# Single changes in a nanobody against an ArsR family regulator

The target was an ArsR family transcriptional regulator from Candidatus Bathyarchaeota, possibly a single domain of it: MSKVWKPTPLQHRIIEILNASNGSCEEPNLLRILKKEGRDISVNDLNKVLLQLEIQGYITVYTVGKGKRKIELKRKT

The starting binder was a nanobody (VHH) of 119 residues: QVQLVESGGGLVQAGGSLRLSCTASGRTSSIEAMAWFRQAPGKEREFLATVIFSDDSTYYMDSVKGRFTISRDKGKNTVYLQMDSLKPEDTAVYYCTALTRGYRVVDYWGQGTQVTVSS

Backbone model:
Amino acid sequence: MSKVWKPTPLQHRIIEILNASNGSCEEPNLLRILKKEGRDISVNDLNKVLLQLEIQGYITVYTVGKGKRKIELKRKT
Amino acid sequence: QVQLVESGGGLVQAGGSLRLSCTASGRTSSIEAMAWFRQAPGKEREFLATVIFSDDSTYYMDSVKGRFTISRDKGKNTVYLQMDSLKPEDTAVYYCTALTRGYRVVDYWGQGTQVTVSS
């Protein structure tokens, strides 16, 4: 039985964190959580993975007040 | 604004190859990633592959990995999809998309190019 392609482990973990955070998370908090889990991840590494998720339609990344970025799970449209 | 024009579609026999092109114009310096999607009649639009502009890293759906290759030519603002070992189930309209830097995601899409794979 062949398996459907799945997100990378990091992509999957980000989706899990967003789900646990009521569908959204601020970027600095997301990075902090991932580092606390022992991941060696830079802001640039996170941005690349977020772009992968965003262009695939899984998330939206936008700026909120004071220039902070927020990540939200996207509804299927 | 960014405009995307796909080209390279056509009719090909199973086992054949096609190379799709997507040329971006306008405010292309704001592009952070480009991707290919396809949509077969009566089906949902399906992500295929993406290239991240910061380091040219690529990411593929398993269904096309090993058969399709995304690449870019920085000098021409063009992204390619090389499609090898084509199958009738690859028949679809192929769309290019671009994701730009800014306040929020702006999904720019081309008009699509038809790929038809005959058995």

The site centered on a target helix bearing Lys48, Leu51, Glu54, Ile55 and Gln56. Binder residues Ala35, Thr50, Thr97 and Leu99 gathered around Ile55, while Glu32 and Ile52 met Leu51. The binder's Tyr103 reached Thr63 on a target strand, and its Asp55 and Asp107 formed salt bridges with Lys48 and Lys74, respectively. Numbering is sequential along each chain and follows no antibody scheme.

None of these nanobodies was made or assayed, so every structure and binding effect is a prediction. Each design was built on, and compared with, the best one so far, called the template.

## p.Tyr59Trp

The p.Tyr59Trp design was a poorer predicted binder than the template. Tyr59, in the binder's CDR2, had only grazed the target, including Gln11, Gln52 and Gln56. With tryptophan there, the complex could not be modelled with confidence. The larger double ring may have been hard to accommodate.

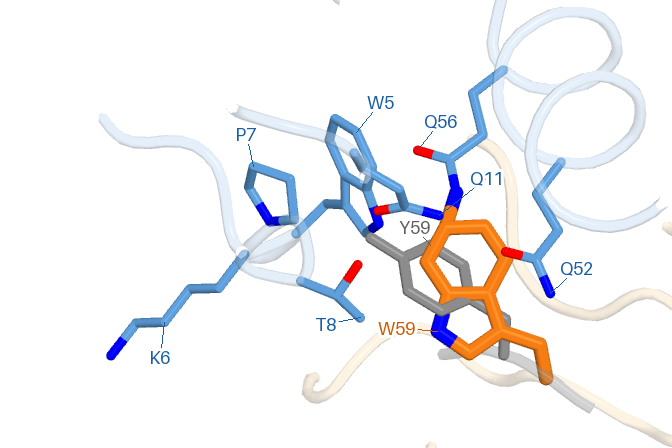
The p.Tyr59Trp change near target Gln11, Gln52 and Gln56, with the old side chain gray, the new one orange and target residues blue. Throughout, dashed lines are the polar contacts of just the one model drawn; some don't hold up in repeat predictions, and the text doesn't count them.

## p.Arg104Asp

The p.Arg104Asp change in CDR3 was expected to hurt binding. Arg104 had made no consistent contact with the target, yet the aspartate design had no reliable placement. The contacts did not explain this, although arginine may have helped to shape the loop.

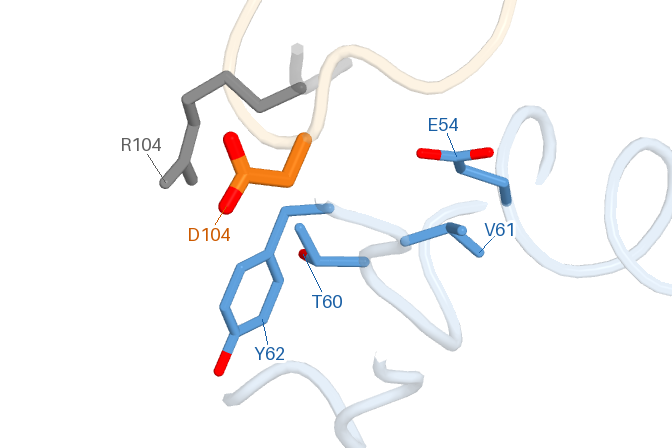
The p.Arg104Asp design laid onto the template's pose, near target Glu54, Thr60, Val61 and Tyr62.

## p.Val105Arg

With p.Val105Arg, predicted binding stayed about the same, and the template was kept. Arginine lay against the target's Glu54, as this CDR3 valine had, but formed no salt bridge despite the opposite charges. Elsewhere, the binder's Asp107 lost its bridge to Lys74.

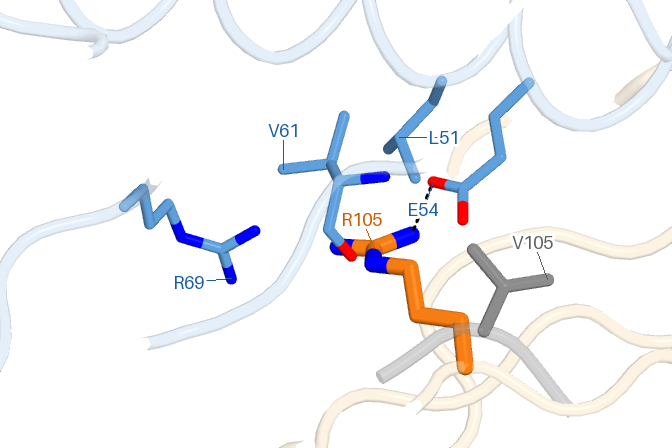
The p.Val105Arg change beside target Leu51, Glu54, Val61 and Arg69.

## p.Met34Phe

In CDR1, p.Met34Phe gave a poorer predicted binder. Met34 had no lasting contact with the target, and the phenylalanine design found no dependable binding position. This residue usually points into a nanobody's core, where a rigid ring might displace the neighbors that face the target.

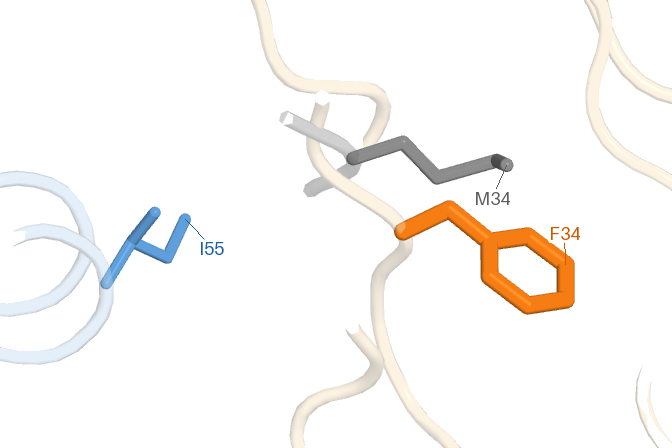
The p.Met34Phe change, shown with target Ile55.

## p.Met34Trp

The p.Met34Trp change was likewise expected to hurt. Again there was no steady target contact to lose, and the new complex was uncertain. Both aromatic replacements were consistent with a space inside the binder that suited the slender, flexible methionine.

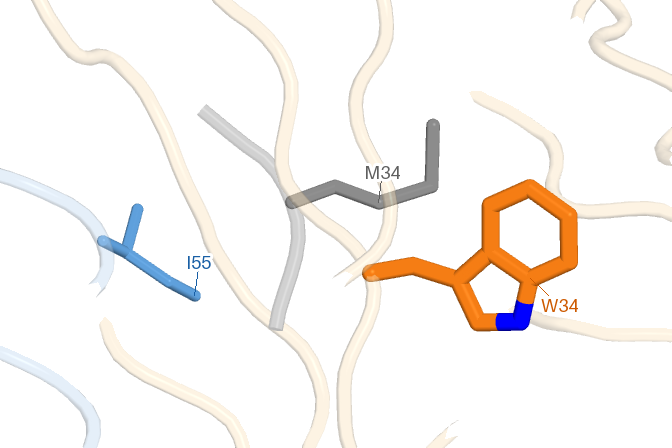
The p.Met34Trp change, with target Ile55 drawn.

## p.Ala33Gly

A much poorer predicted binder resulted from p.Ala33Gly. The alanine, in CDR1, had only brushed the target's Ile55, but without its methyl group the binder could not be placed confidently. Glycine frees the backbone and may have loosened the segment next to the helix.

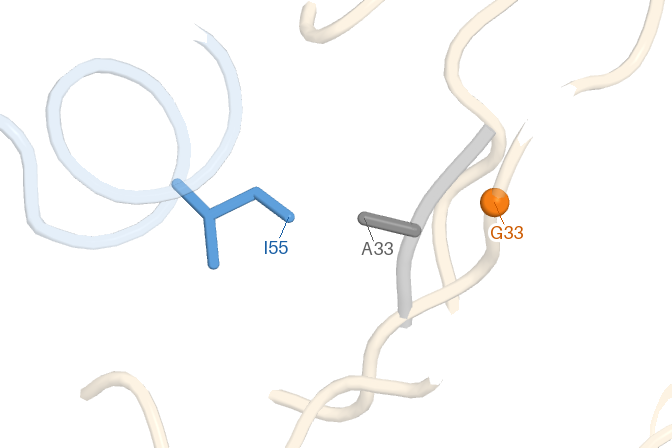
The p.Ala33Gly change next to target Ile55.

## p.Ile52Val

The p.Ile52Val change was expected to hurt binding. Ile52, in CDR2, had rested on the target's Lys48 and Leu51, and the valine design gave no trustworthy arrangement. Being one carbon shorter, valine probably had too little reach to cover Leu51 and the hydrocarbon stem of the lysine.

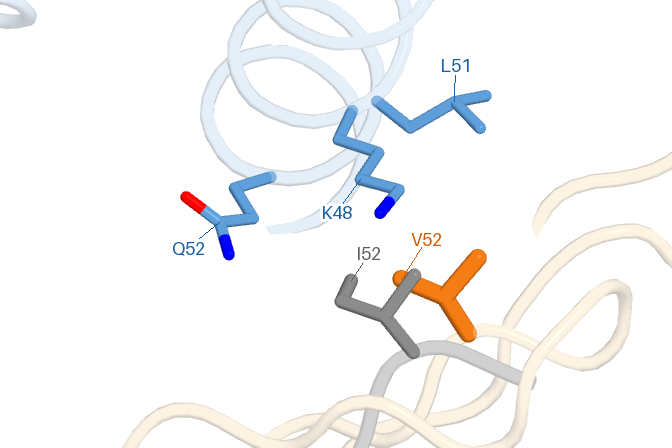
The p.Ile52Val change facing target Lys48, Leu51 and Gln52.

## p.Val105Ala

The p.Val105Ala design was a better predicted binder and became the template. Valine had pressed against the target's Glu54, whereas alanine only skimmed Glu54 and Val61. Since both valine and arginine had leaned on the glutamate and fared less well, a small side chain may have let CDR3 settle without crowding that charged group.

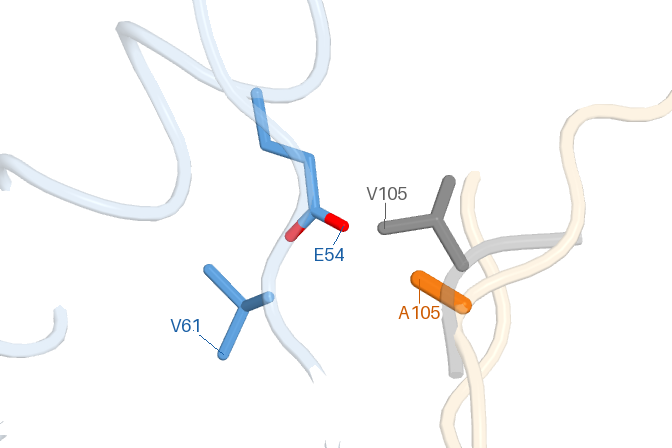
The p.Val105Ala change beside target Glu54 and Val61.

## p.Tyr59Arg

The p.Tyr59Arg change was expected to hurt considerably. In the new template, Tyr59 hydrogen-bonded to the target's Gln11 and lay against Gln11 and Gln52. Arginine left the binding position unresolved. It gave up the flat ring and added positive charge near a lysine-rich surface, either of which could have been costly.

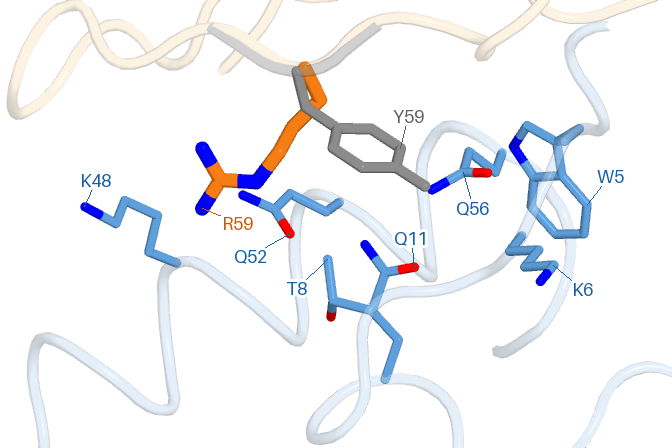
The p.Tyr59Arg design laid onto the template's pose, near target Lys6, Gln11, Lys48 and Gln52.

## p.Ile52Leu

Predicted binding was essentially unchanged by p.Ile52Leu, and the change was not kept. Isoleucine in this template contacted the target's Leu51, while leucine reached Lys48 as well. The binder's Arg101 also gained a salt bridge to Glu54 and a hydrogen bond to the Val61 backbone. These additions brought no clear benefit, but unlike valine, a side chain of equal size was tolerated.

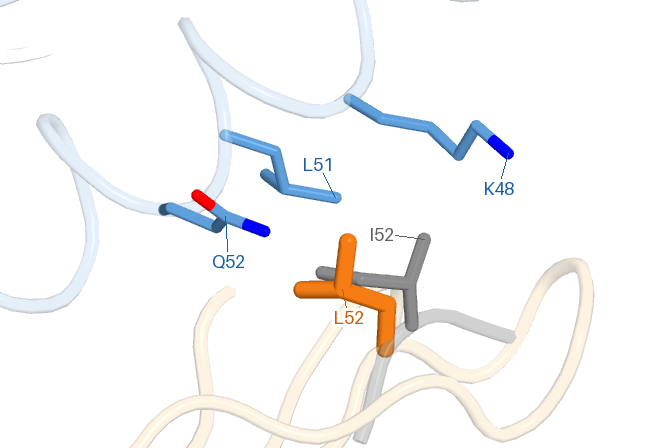
The p.Ile52Leu change facing target Lys48, Leu51 and Gln52.

## p.Ser57Trp

Introducing p.Ser57Trp into CDR2 produced a far poorer predicted binder. Serine had made only glancing contact with the target's Lys48, and the tryptophan design had no convincing fit. Its bulk may have obstructed the lysine, which was also the salt-bridge partner of the binder's Asp55.

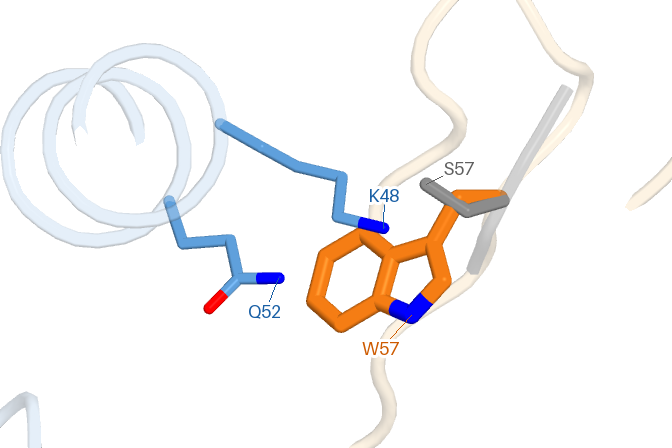
The p.Ser57Trp design laid onto the template's pose, near target Lys48 and Gln52.

## p.Tyr59Phe

The p.Tyr59Phe change was expected to make little difference, so the template stood. Phenylalanine lost the hydrogen bond to the target's Gln11 but still lay against Gln11 and Gln52, and also met Gln56. Together with the tryptophan and arginine results, this suggested that a single aromatic ring mattered more here than the hydroxyl group.

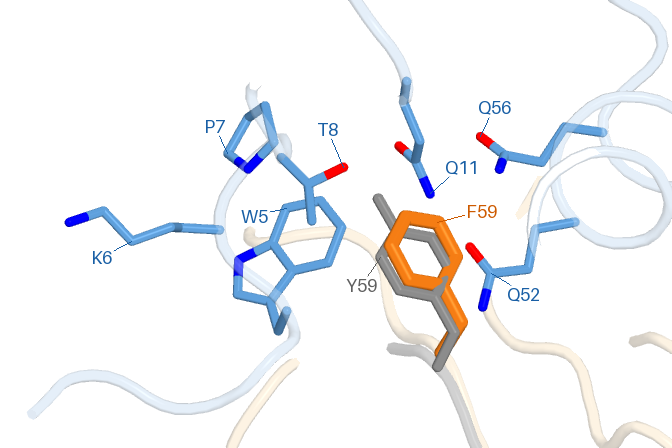
The p.Tyr59Phe change near target Gln11, Gln52 and Gln56.

## p.Thr97Trp

The p.Thr97Trp design was a markedly poorer predicted binder. Thr97, at the base of CDR3, had been one of the residues enclosing the target's Ile55. No reliable complex emerged with tryptophan, which probably filled the hollow that the isoleucine needed.

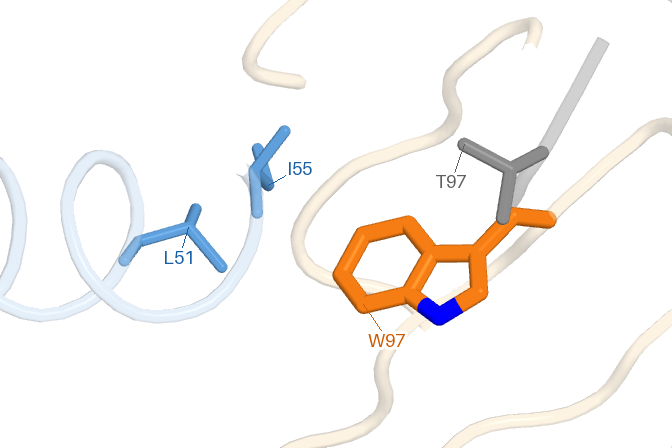
The p.Thr97Trp change near target Leu51 and Ile55.

## p.Ala33Phe

With p.Ala33Phe, the change was expected to hurt binding severely. Alanine had touched the target's Ile55 only lightly, and phenylalanine left the binder without a well-defined position. The ring probably lacked room against the helix. As glycine had also fared badly, this position seemed to need a side chain, but a very small one.

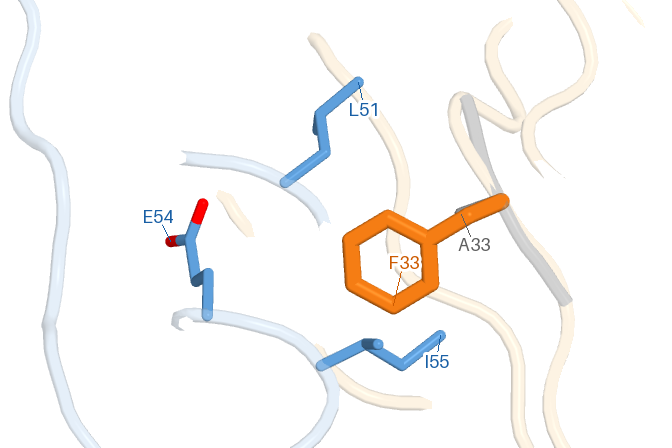
The p.Ala33Phe design laid onto the template's pose, near target Leu51, Glu54 and Ile55.

## p.Asp55Glu

The p.Asp55Glu change in CDR2 gave a much poorer predicted binder. Aspartate had formed a salt bridge with the target's Lys48. Glutamate kept the charge, yet the complex could no longer be modelled reliably. The extra methylene may have misplaced the carboxylate or disturbed a turn suited to aspartate.

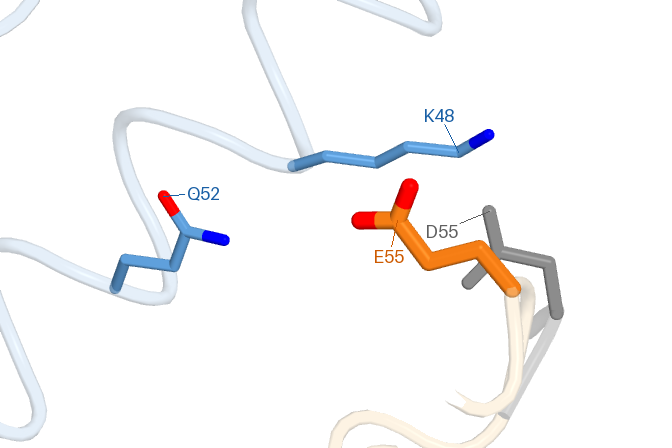
The p.Asp55Glu change near target Lys48 and Gln52.

## p.Arg104Phe

The p.Arg104Phe change was expected to hurt substantially. In this template Arg104 rested against the target's Tyr62, and the phenylalanine design had no secure placement. Arginine might have been valuable for its reach, its charge or its effect on the loop. Neither this design nor the aspartate one separated those possibilities.

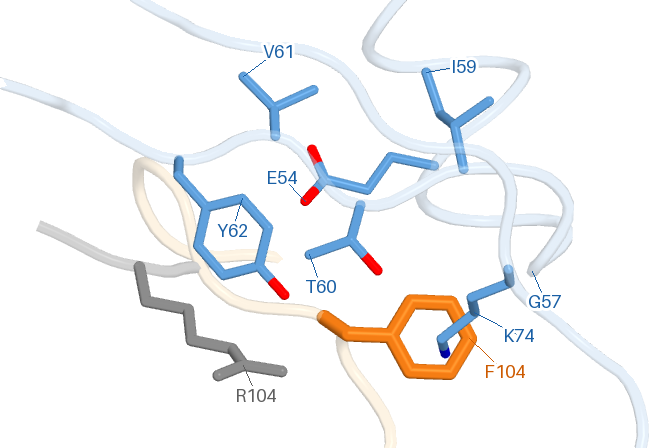
The p.Arg104Phe design laid onto the template's pose, near target Glu54, Thr60, Tyr62 and Lys74.

## p.Ile52Tyr

A better predicted binder came from p.Ile52Tyr, which joined p.Val105Ala in the template. Where isoleucine had contacted only the target's Leu51, tyrosine covered Lys48 and Leu51 and hydrogen-bonded to Gln52. The binder's Thr50 also gained a hydrogen bond to Gln52, Phe47 came against that glutamine, and Phe37 met Ile55 as Thr97 lost contact with it. Leucine had reached the same lysine and leucine without benefit, so the broad ring and its polar tip probably made the difference.

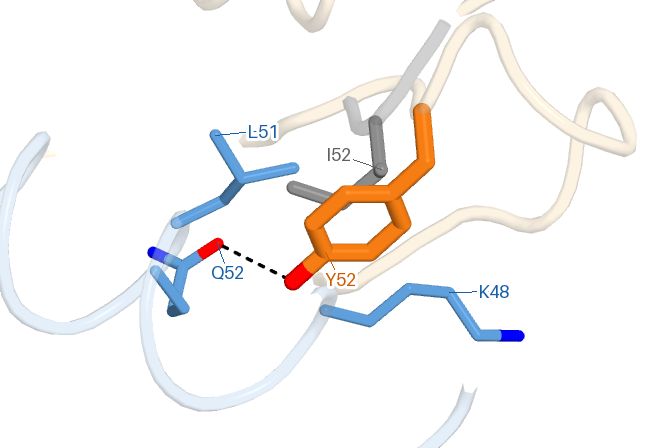
The p.Ile52Tyr change facing target Lys48, Leu51 and Gln52.

## p.Leu99Val

The p.Leu99Val design was a far better predicted binder and became the template. Valine contacted the same target residues as this CDR3 leucine had, namely Leu51, Glu54 and Ile55, but the binder shifted on the target. Its Glu32 gained a hydrogen bond to Asn47 and a salt bridge to Arg69, and its Glu46 reached Lys3. Meanwhile, Tyr103 lost a backbone hydrogen bond with the target's Thr63, and Arg104 left Tyr62. The shorter side chain probably preserved the hydrophobic contact while allowing a better seating on the helix.

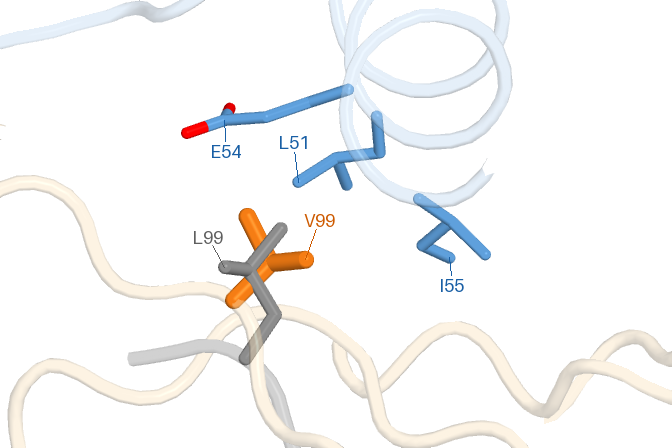
The p.Leu99Val change against target Leu51, Glu54 and Ile55.

## The resulting nanobody

The best design overall carried p.Ile52Tyr + p.Leu99Val + p.Val105Ala. It was a far better predicted binder than the starting nanobody, and its interface was modelled with confidence.

Its sequence was: QVQLVESGGGLVQAGGSLRLSCTASGRTSSIEAMAWFRQAPGKEREFLATVYFSDDSTYYMDSVKGRFTISRDKGKNTVYLQMDSLKPEDTAVYYCTAVTRGYRAVDYWGQGTQVTVSS

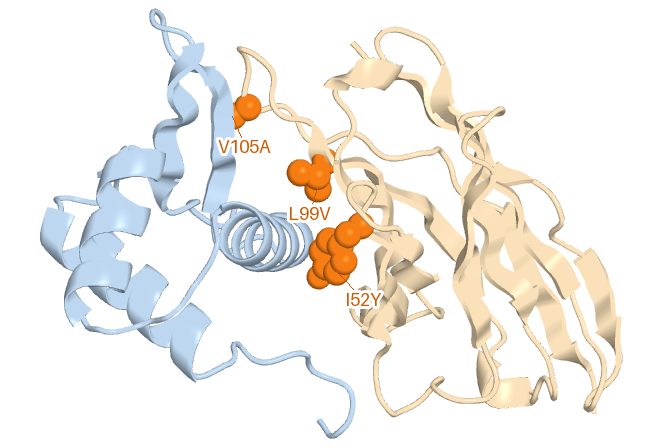
The whole final complex, with the target pale blue, the binder pale orange and the side chains that differ from the start as orange spheres.

## What the target wants from a binder

The predictions favored a close hydrophobic fit around the target's Leu51 and Ile55. Compact binder residues Ala33, Ala35, Thr50 and Val99 lined this patch, backed by framework Phe37 and Phe47. Single aromatic rings suited its flank: tyrosine at binder position 52, covering Lys48 and Leu51 and bonding to Gln52, and tyrosine or phenylalanine at 59. Near the target's strand, alanine was preferred at binder position 105.

Polar contacts surrounded this center. The binder's Asp55 and Ser57 held Lys48, Glu32 paired with Arg69, Arg101 with Glu54 and Asp107 with Lys74, while Gly102 bonded backbone to backbone with Thr63. Of these binder residues, only Asp55 and Ser57 were varied, and both were better left alone, as were Met34 and Arg104.

The predictions argued against bulky aromatics at binder positions 33, 34, 57, 97 and 104, and against tryptophan or arginine at 59. They also disfavored glycine at 33, valine at 52, glutamate at 55 and aspartate at 104. Overall, they favored small side chains where the binder sat closest to the helix, with larger rings reserved for the edge.